The target is a cyclic nucleotide-binding domain-containing protein from Hyphomicrobiales.

Target sequence: MSLLKEDVEVLREVPIFASVDPSKLKLLAFASQRLKFDGGQVLCVEGELGDRAFVIVKGTADVFVRAGDTEVKVATVGRNDFIGDMAILCDRPRSATVKAQTSCETLVIGKTQLMGLLKSFPDMGIAMMRVLAFRLERTNKALAQAELDRFHAH

Starting minibinder: QSALEFLRELRQEYENYLENREEFRRASAKRPGSGREITDEEEEYYEKRFEDFQEFFEEFLEEQRRQ

Co-folded model of the target and the binder:
């Protein structure tokens, strides 16, 4: 399988891109670059402005947030996870530090390239917004349930 | 924004990177906290991606001319 075909398949499996037309995923793949991070290398640092996001093709990375003077591991991410999307979609600082746990192959998507694609193909943006809306709804329900559980435990 | 404008800008980005490789490699290595060197293998993948892109773009342009 060519690297382009492999990259398109990986992008298709990313939840935020799941409803995007396959022809647009090919354009996104053209706008991306393959970068490999060795274990221990840093993909992004909490608090910095970011101009790119990452899709993991292979391997795993650990997600850390600062708690005082220490870093706390809050998640591990792997194949098809999309990292740093909020920084480029919303112009916000990185919310976490991400370090490769294993050797980690990524597709790197630049802010300029993603925004340019969304401007050229608004239906792609609508498809992505629908996924984000569903994720927000699910998060809100989980939060409400957690509050109910805390209330009943007291 | 048209598809043609997006593709022209993307072609320009590929060309700019390849004409200024050493500058881009140094910039990548110097990123605060997340600096890393671009490898020869990564450069080769990018060059192959650009070849595929050029074939796609030439086909796109030829289709535009038929209209």

All structures and binding effects described here are computed predictions, and none has been measured.

## Mutant 1: F6→W

F6, in the binder's first helix, rests against target G116 and L117. With tryptophan there, the design is predicted to bind worse. The larger ring also reaches target L27 and A31 and hydrogen-bonds to the Q113 backbone, but binder R31 loses its salt bridge to target D51. That disturbance in the loop may outweigh the local gain, and the starting design remains the running best.

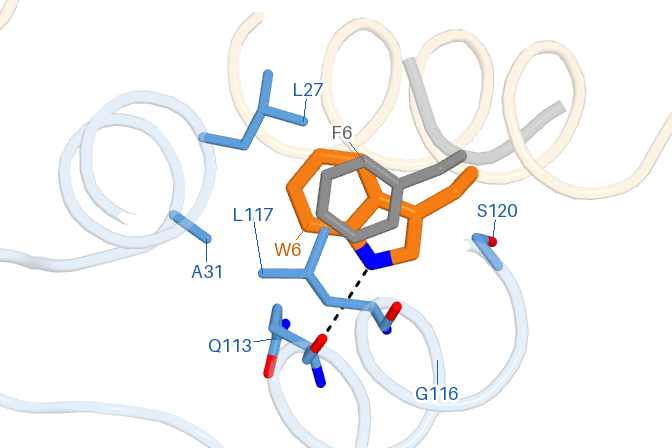
F6→W, with the old side chain in gray, the new one in orange, and target residues including L27, A31, Q113 and L117 in blue. Dashes in these pictures mark polar contacts in a single prediction; some don't hold up in repeat predictions, and the text doesn't count them.

## Mutant 2: Q1→D/S2→Y/S34→V/F53→Y

Binder Q1 and S2 meet target K119 and S120, while binder S34 touches target V42 and binder F53 lies against target F30. The combination is expected to hurt badly. No reliable bound arrangement emerges, so the damage cannot be traced to any one mutation.

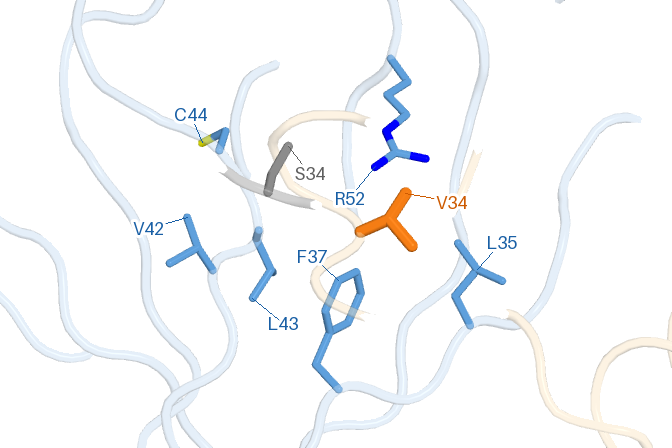
S34→V near target L35, F37, V42 and L43.

## Mutant 3: Y45→R

Y45, in the binder's second helix, leans on target L3 and R34. Arginine here is predicted to bind better, and this mutant becomes the running best. Its long side chain keeps both contacts, although it brings a positive charge close to target R34. The contacts do not explain the gain.

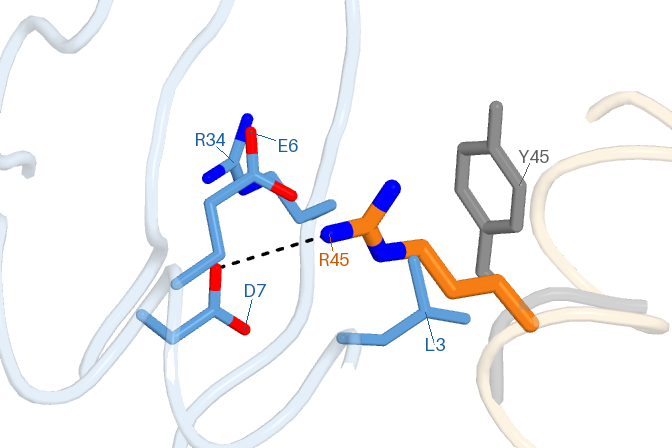
Y45→R beside target L3, E6, D7 and R34.

## Mutant 4: F6→M/L10→I/E42→M/F56→P

Binder F6, L10 and F56 cover a largely nonpolar patch that includes target L27, F30, A31 and L117. Binder E42 touches target L35 and hydrogen-bonds to the K36 backbone. By the model, this mutant is far less likely to bind, and it cannot be placed with confidence. Proline may disrupt the second helix, and methionine is a poor substitute for glutamate as a hydrogen-bond acceptor, but neither is tested alone.

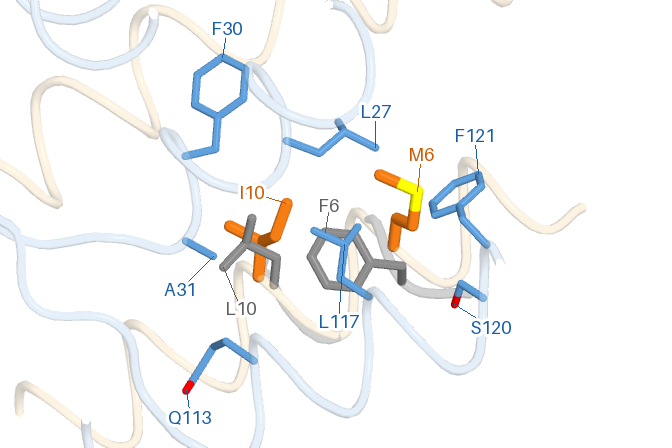
F6→M/L10→I facing target L27, F30, A31 and L117.

## Mutant 5: L10→E/E42→A/R45→Q/Y46→H

Binder L10 sits on target F30 and A31, while binder E42, R45 and Y46 line the target strand from Q33 to K36. Predicted binding is much worse, with no dependable complex to inspect. Putting a carboxylate on a nonpolar surface and removing a hydrogen-bonding side chain from beside the strand are both plausible costs.

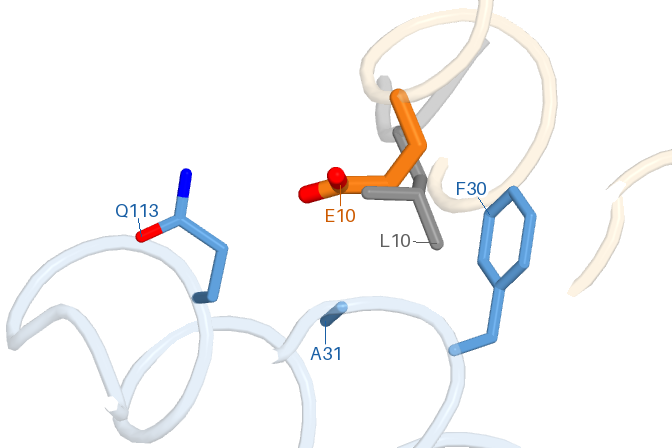
L10→E next to target F30, A31 and Q113.

## Mutant 6: Q1→M

In the running best, the binder's first residue has no consistent partner on the target. Methionine is expected neither to help nor to hurt, so Q1 stays. M1 touches target G116 and hydrogen-bonds to S120 through its backbone. Contacts at a chain end, which is often mobile, may be worth little.

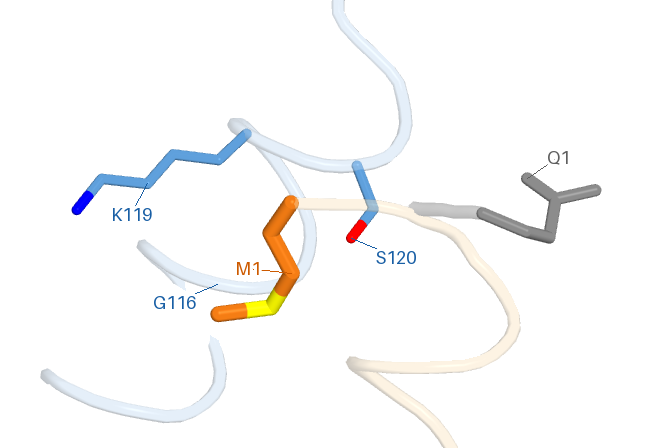
Q1→M alongside target G116, K119 and S120.

## Mutant 7: P32→N

P32, in the loop between the binder's helices, only grazes target V45 and E48. The mutant is predicted to bind far worse. Asparagine makes faint contacts around target L35, F37 and V42, while binder S34 and R36 come away from target V42 and F37, respectively. Proline restricts the backbone, so its value probably lies in positioning its neighbors.

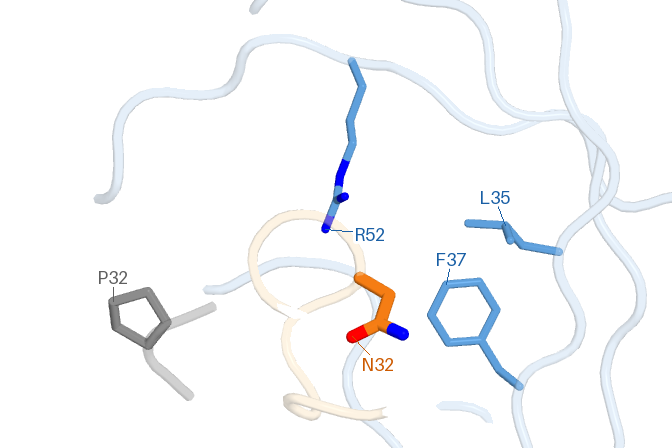
P32→N with target L35, F37 and R52.

## Mutant 8: A3→M

A3 begins the binder's first helix and touches target F121. With methionine, the design is about as likely to bind, by the model, and the mutation is not kept. M3 additionally reaches target L27, and binder R45 trades its contact with target R34 for a salt bridge to E105. This edge seems to accept extra bulk without rewarding it.

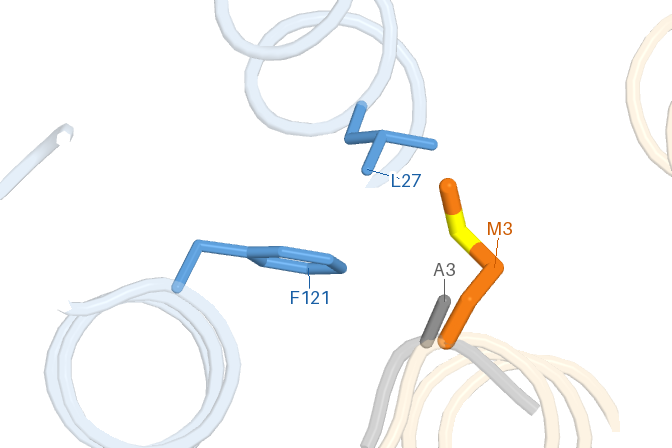
A3→M beside target L27 and F121.

## Mutant 9: R36→Q

The binder's loop residue R36 lies across target L35 and F37 and hydrogen-bonds to the K36 backbone. Glutamine is expected to hurt a great deal. It forms hydrogen bonds with target K36 and D38, but binder R31, S34 and E42 lose their packing against target R52, V42 and L35. The new bonds apparently cannot make up for a shifted loop.

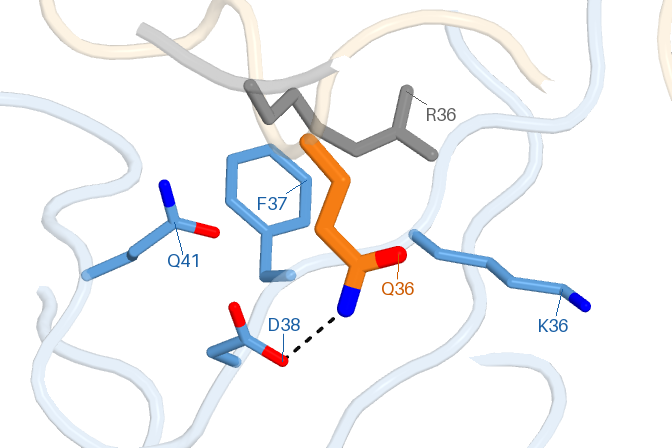
R36→Q near target K36, F37, D38 and Q41.

## Mutant 10: R31→L/R45→K/R49→Y/F56→V

Binder R31 and R49 form salt bridges with target D51 and D7. Binder R45 touches target L3 and R34, and binder F56 covers target K26, L27 and F30. The model makes this mutant much less likely to bind and finds no convincing placement for it. Losing both bridging charges and an aromatic ring could explain that, though their shares are unknown.

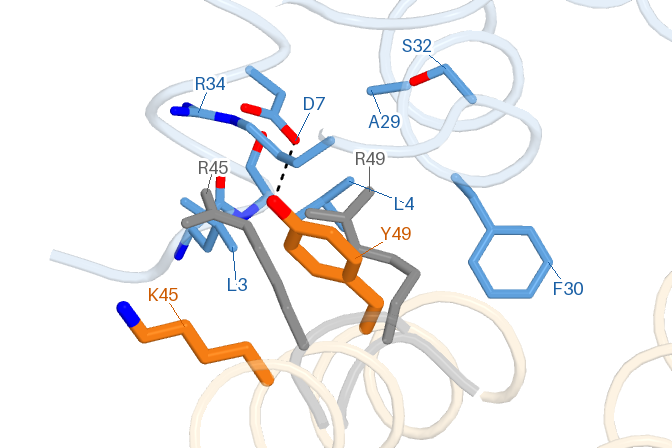
R45→K/R49→Y among target L3, L4, D7, F30 and R34.

## Mutant 11: R49→K

Besides pairing with target D7, binder R49 presses against target L4 and F30 and hydrogen-bonds to the A29 backbone. The lysine version is predicted to bind worse. It keeps the salt bridge and backbone bond and adds bonds to target S32, but gives up the L4 and F30 contacts. Charge alone therefore seems not to reproduce arginine's fit.

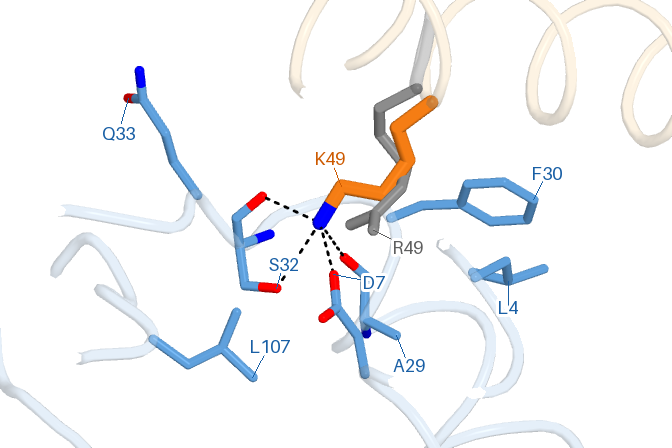
R49→K with target L4, D7, A29, F30 and S32.

## Mutant 12: R49→I

The same arginine, lodged among target L4, D7 and F30, now becomes a branched nonpolar residue. This is expected to hurt severely, and no trustworthy complex results. Isoleucine may crowd target D7 and the nearby backbone while offering neither a polar partner.

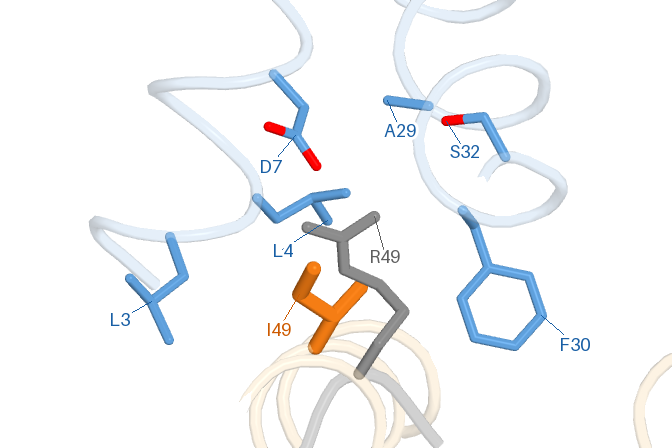
R49→I near target L4, D7, A29 and F30.

## Mutant 13: R31→Y

Binder R31 pairs with target D51 and lies against target R52 despite their like charges. Tyrosine leaves the design far less likely to bind, by the model. The ring only brushes R52, and binder R45 switches from target R34 to E105. The missing D51 salt bridge is the likeliest cause, since it may anchor the loop.

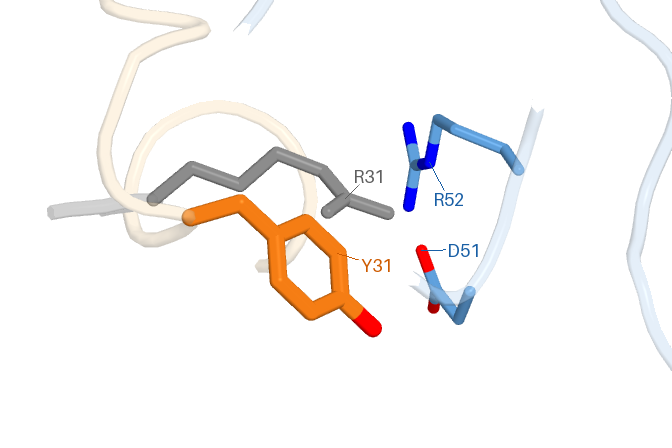
R31→Y beside target D51 and R52.

## Mutant 14: F6→V/Y17→H/G33→V/Y46→S

Binder F6 contacts target G116 and L117. Binder Y46 and, faintly, Y17 touch target Q33, while binder G33 skims target V42 and V45. Together the mutations give much worse predicted binding and no clear binding geometry. Smaller residues at 6 and 46 could leave gaps, and valine could strain a loop that relies on glycine's flexibility.

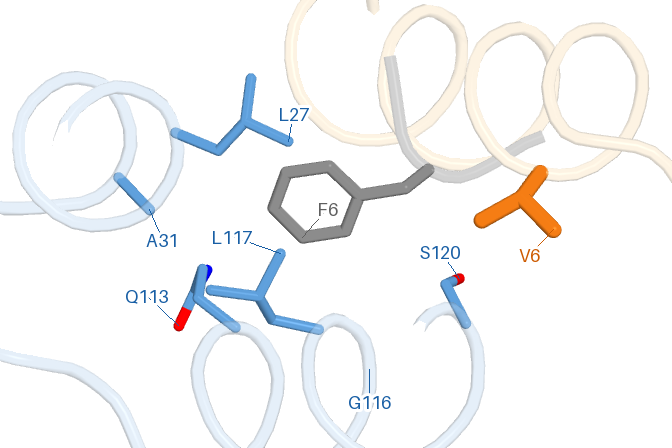
F6→V facing target L27, A31, G116 and L117.

## Mutant 15: F6→Q/L10→M/R45→Q/D52→M

Binder F6 and L10 cover target G116, L117, F30 and A31. Binder R45 meets target L3 and R34, and binder D52 just reaches target F30. This set is expected to hurt greatly, leaving the binder's position uncertain. Polar glutamine in the nonpolar site around position 6 is one suspect among the four mutations.

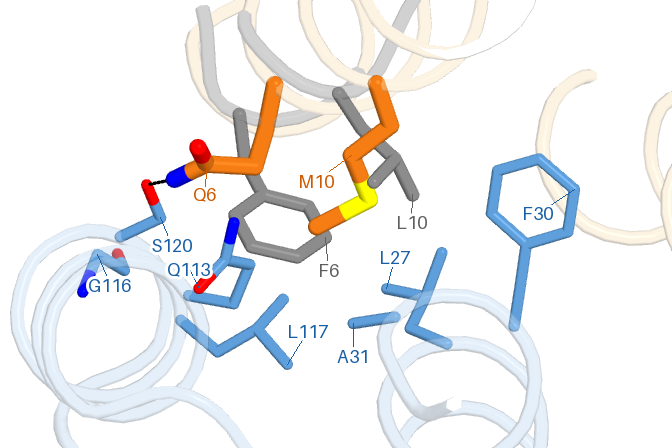
F6→Q/L10→M near target F30, A31, Q113 and L117.

## Mutant 16: F6→L

Here the only change is to the binder ring that rests on target G116 and L117. The leucine mutant is predicted to bind far worse, and the model settles on no credible complex. Because leucine is also hydrophobic, the site probably needs the size or flat face of an aromatic ring.

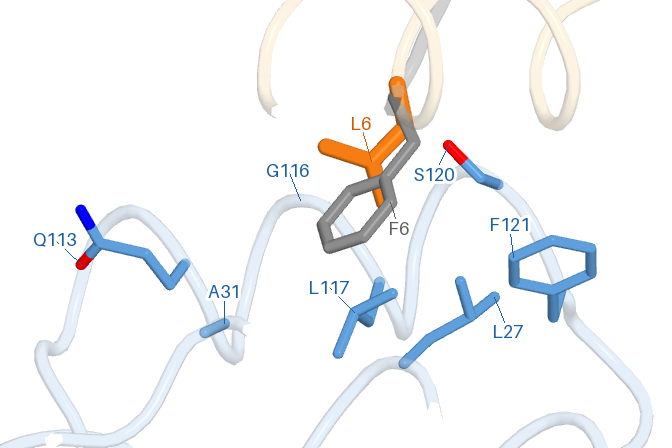
F6→L with target L27, A31, G116 and L117.

## Mutant 17: A3→P/F6→W/Y46→R/F56→Y

Binder A3 touches target F121, and binder F6 meets target G116 and L117. On the second helix, binder Y46 contacts target Q33, and binder F56 spans target K26, L27 and F30. By the model, this mutant is more likely to bind, and all four mutations join Y45→R in the running best.

Binder P3 keeps the F121 contact at the start of a helix, where proline is usually tolerated. W6 again adds target L27, A31 and the Q113 backbone bond, this time with the D51 salt bridge intact. Binder R46 gains a hydrogen bond to target Q33, while Y56 retains target L27 and F30 but leaves K26. Elsewhere, binder R45 pairs with target E105, and the binder's Q1 backbone bonds to target S120. Since F6→W alone is predicted to hurt the starting design, its effect may depend on its surroundings, and no single mutation can take the credit.

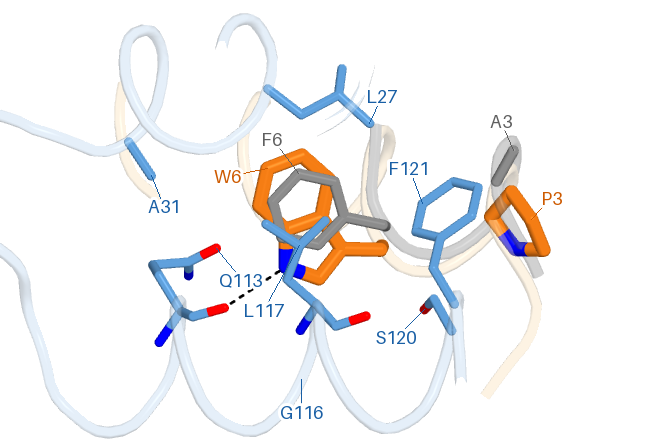
A3→P/F6→W beside target L27, A31, Q113, L117 and F121.

## Mutant 18: R49→N

In the new running best, binder R49 still engages target L4, D7, A29 and F30. The asparagine mutant is predicted to bind about equally well, and R49 stays. N49 makes only glancing contacts, while binder R45 leaves target E105 for a salt bridge with E6 and a bond to the L3 backbone. That shift may compensate, or the updated interface may depend less on position 49 than the one in which lysine and isoleucine are tried.

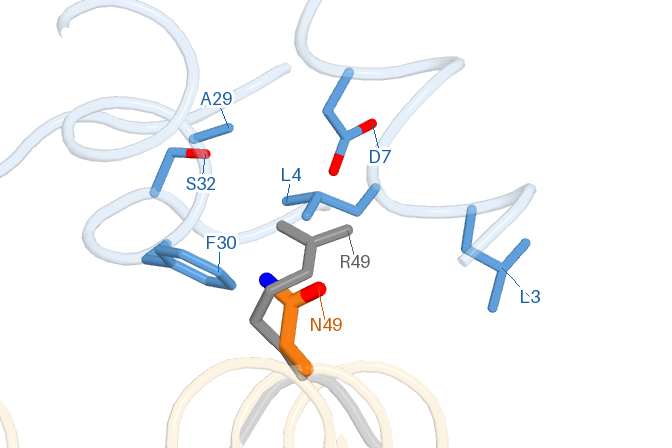
R49→N among target L3, L4, D7, F30 and S32.

## The final design and what the target wants

The overall best is mutant 17, which carries A3→P/F6→W/Y45→R/Y46→R/F56→Y relative to the start. It is predicted to bind far better than the starting design, with a confidently modelled interface.

Final sequence: QSPLEWLRELRQEYENYLENREEFRRASAKRPGSGREITDEEEERREKRFEDFQEYFEEFLEEQRRQ

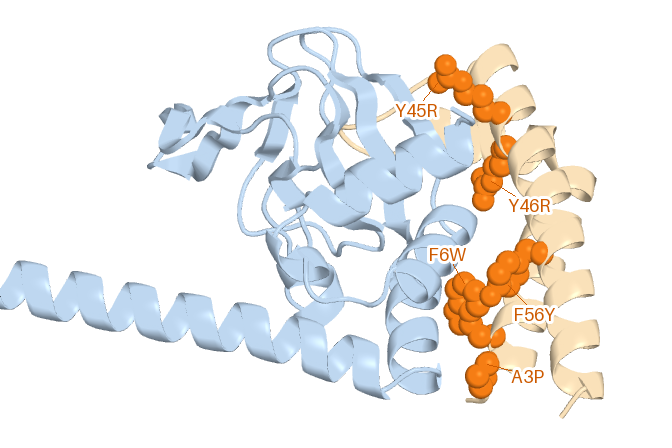
The final complex, with the target in pale blue, the binder in pale orange and the side chains that differ from the start as orange spheres.

The predictions favor broad hydrophobic cover of target L27, F30, A31 and L117, supplied here by binder L10 and aromatic residues at 6, 53 and 56. The evidence is clearest at position 6, where leucine is very costly, although tryptophan comes out ahead only alongside other mutations.

They also favor keeping the binder's loop intact, with R31 paired to target D51, P32 presumably setting the shape, and R36 joining E42 at the target's K36 backbone. On the binder's second helix, arginine is preferred to tyrosine at 45 and fits at 46 as part of a combination. Position 49 appears to need a polar side chain: arginine does better than lysine, and asparagine is tolerated in the final design.

The changes to avoid are a smaller, nonaromatic residue at binder position 6, a nonpolar one beside target D7, and substitutions that gain local contacts while displacing the loop. Extra hydrophobic bulk at binder positions 1 and 3 is expected to bring little.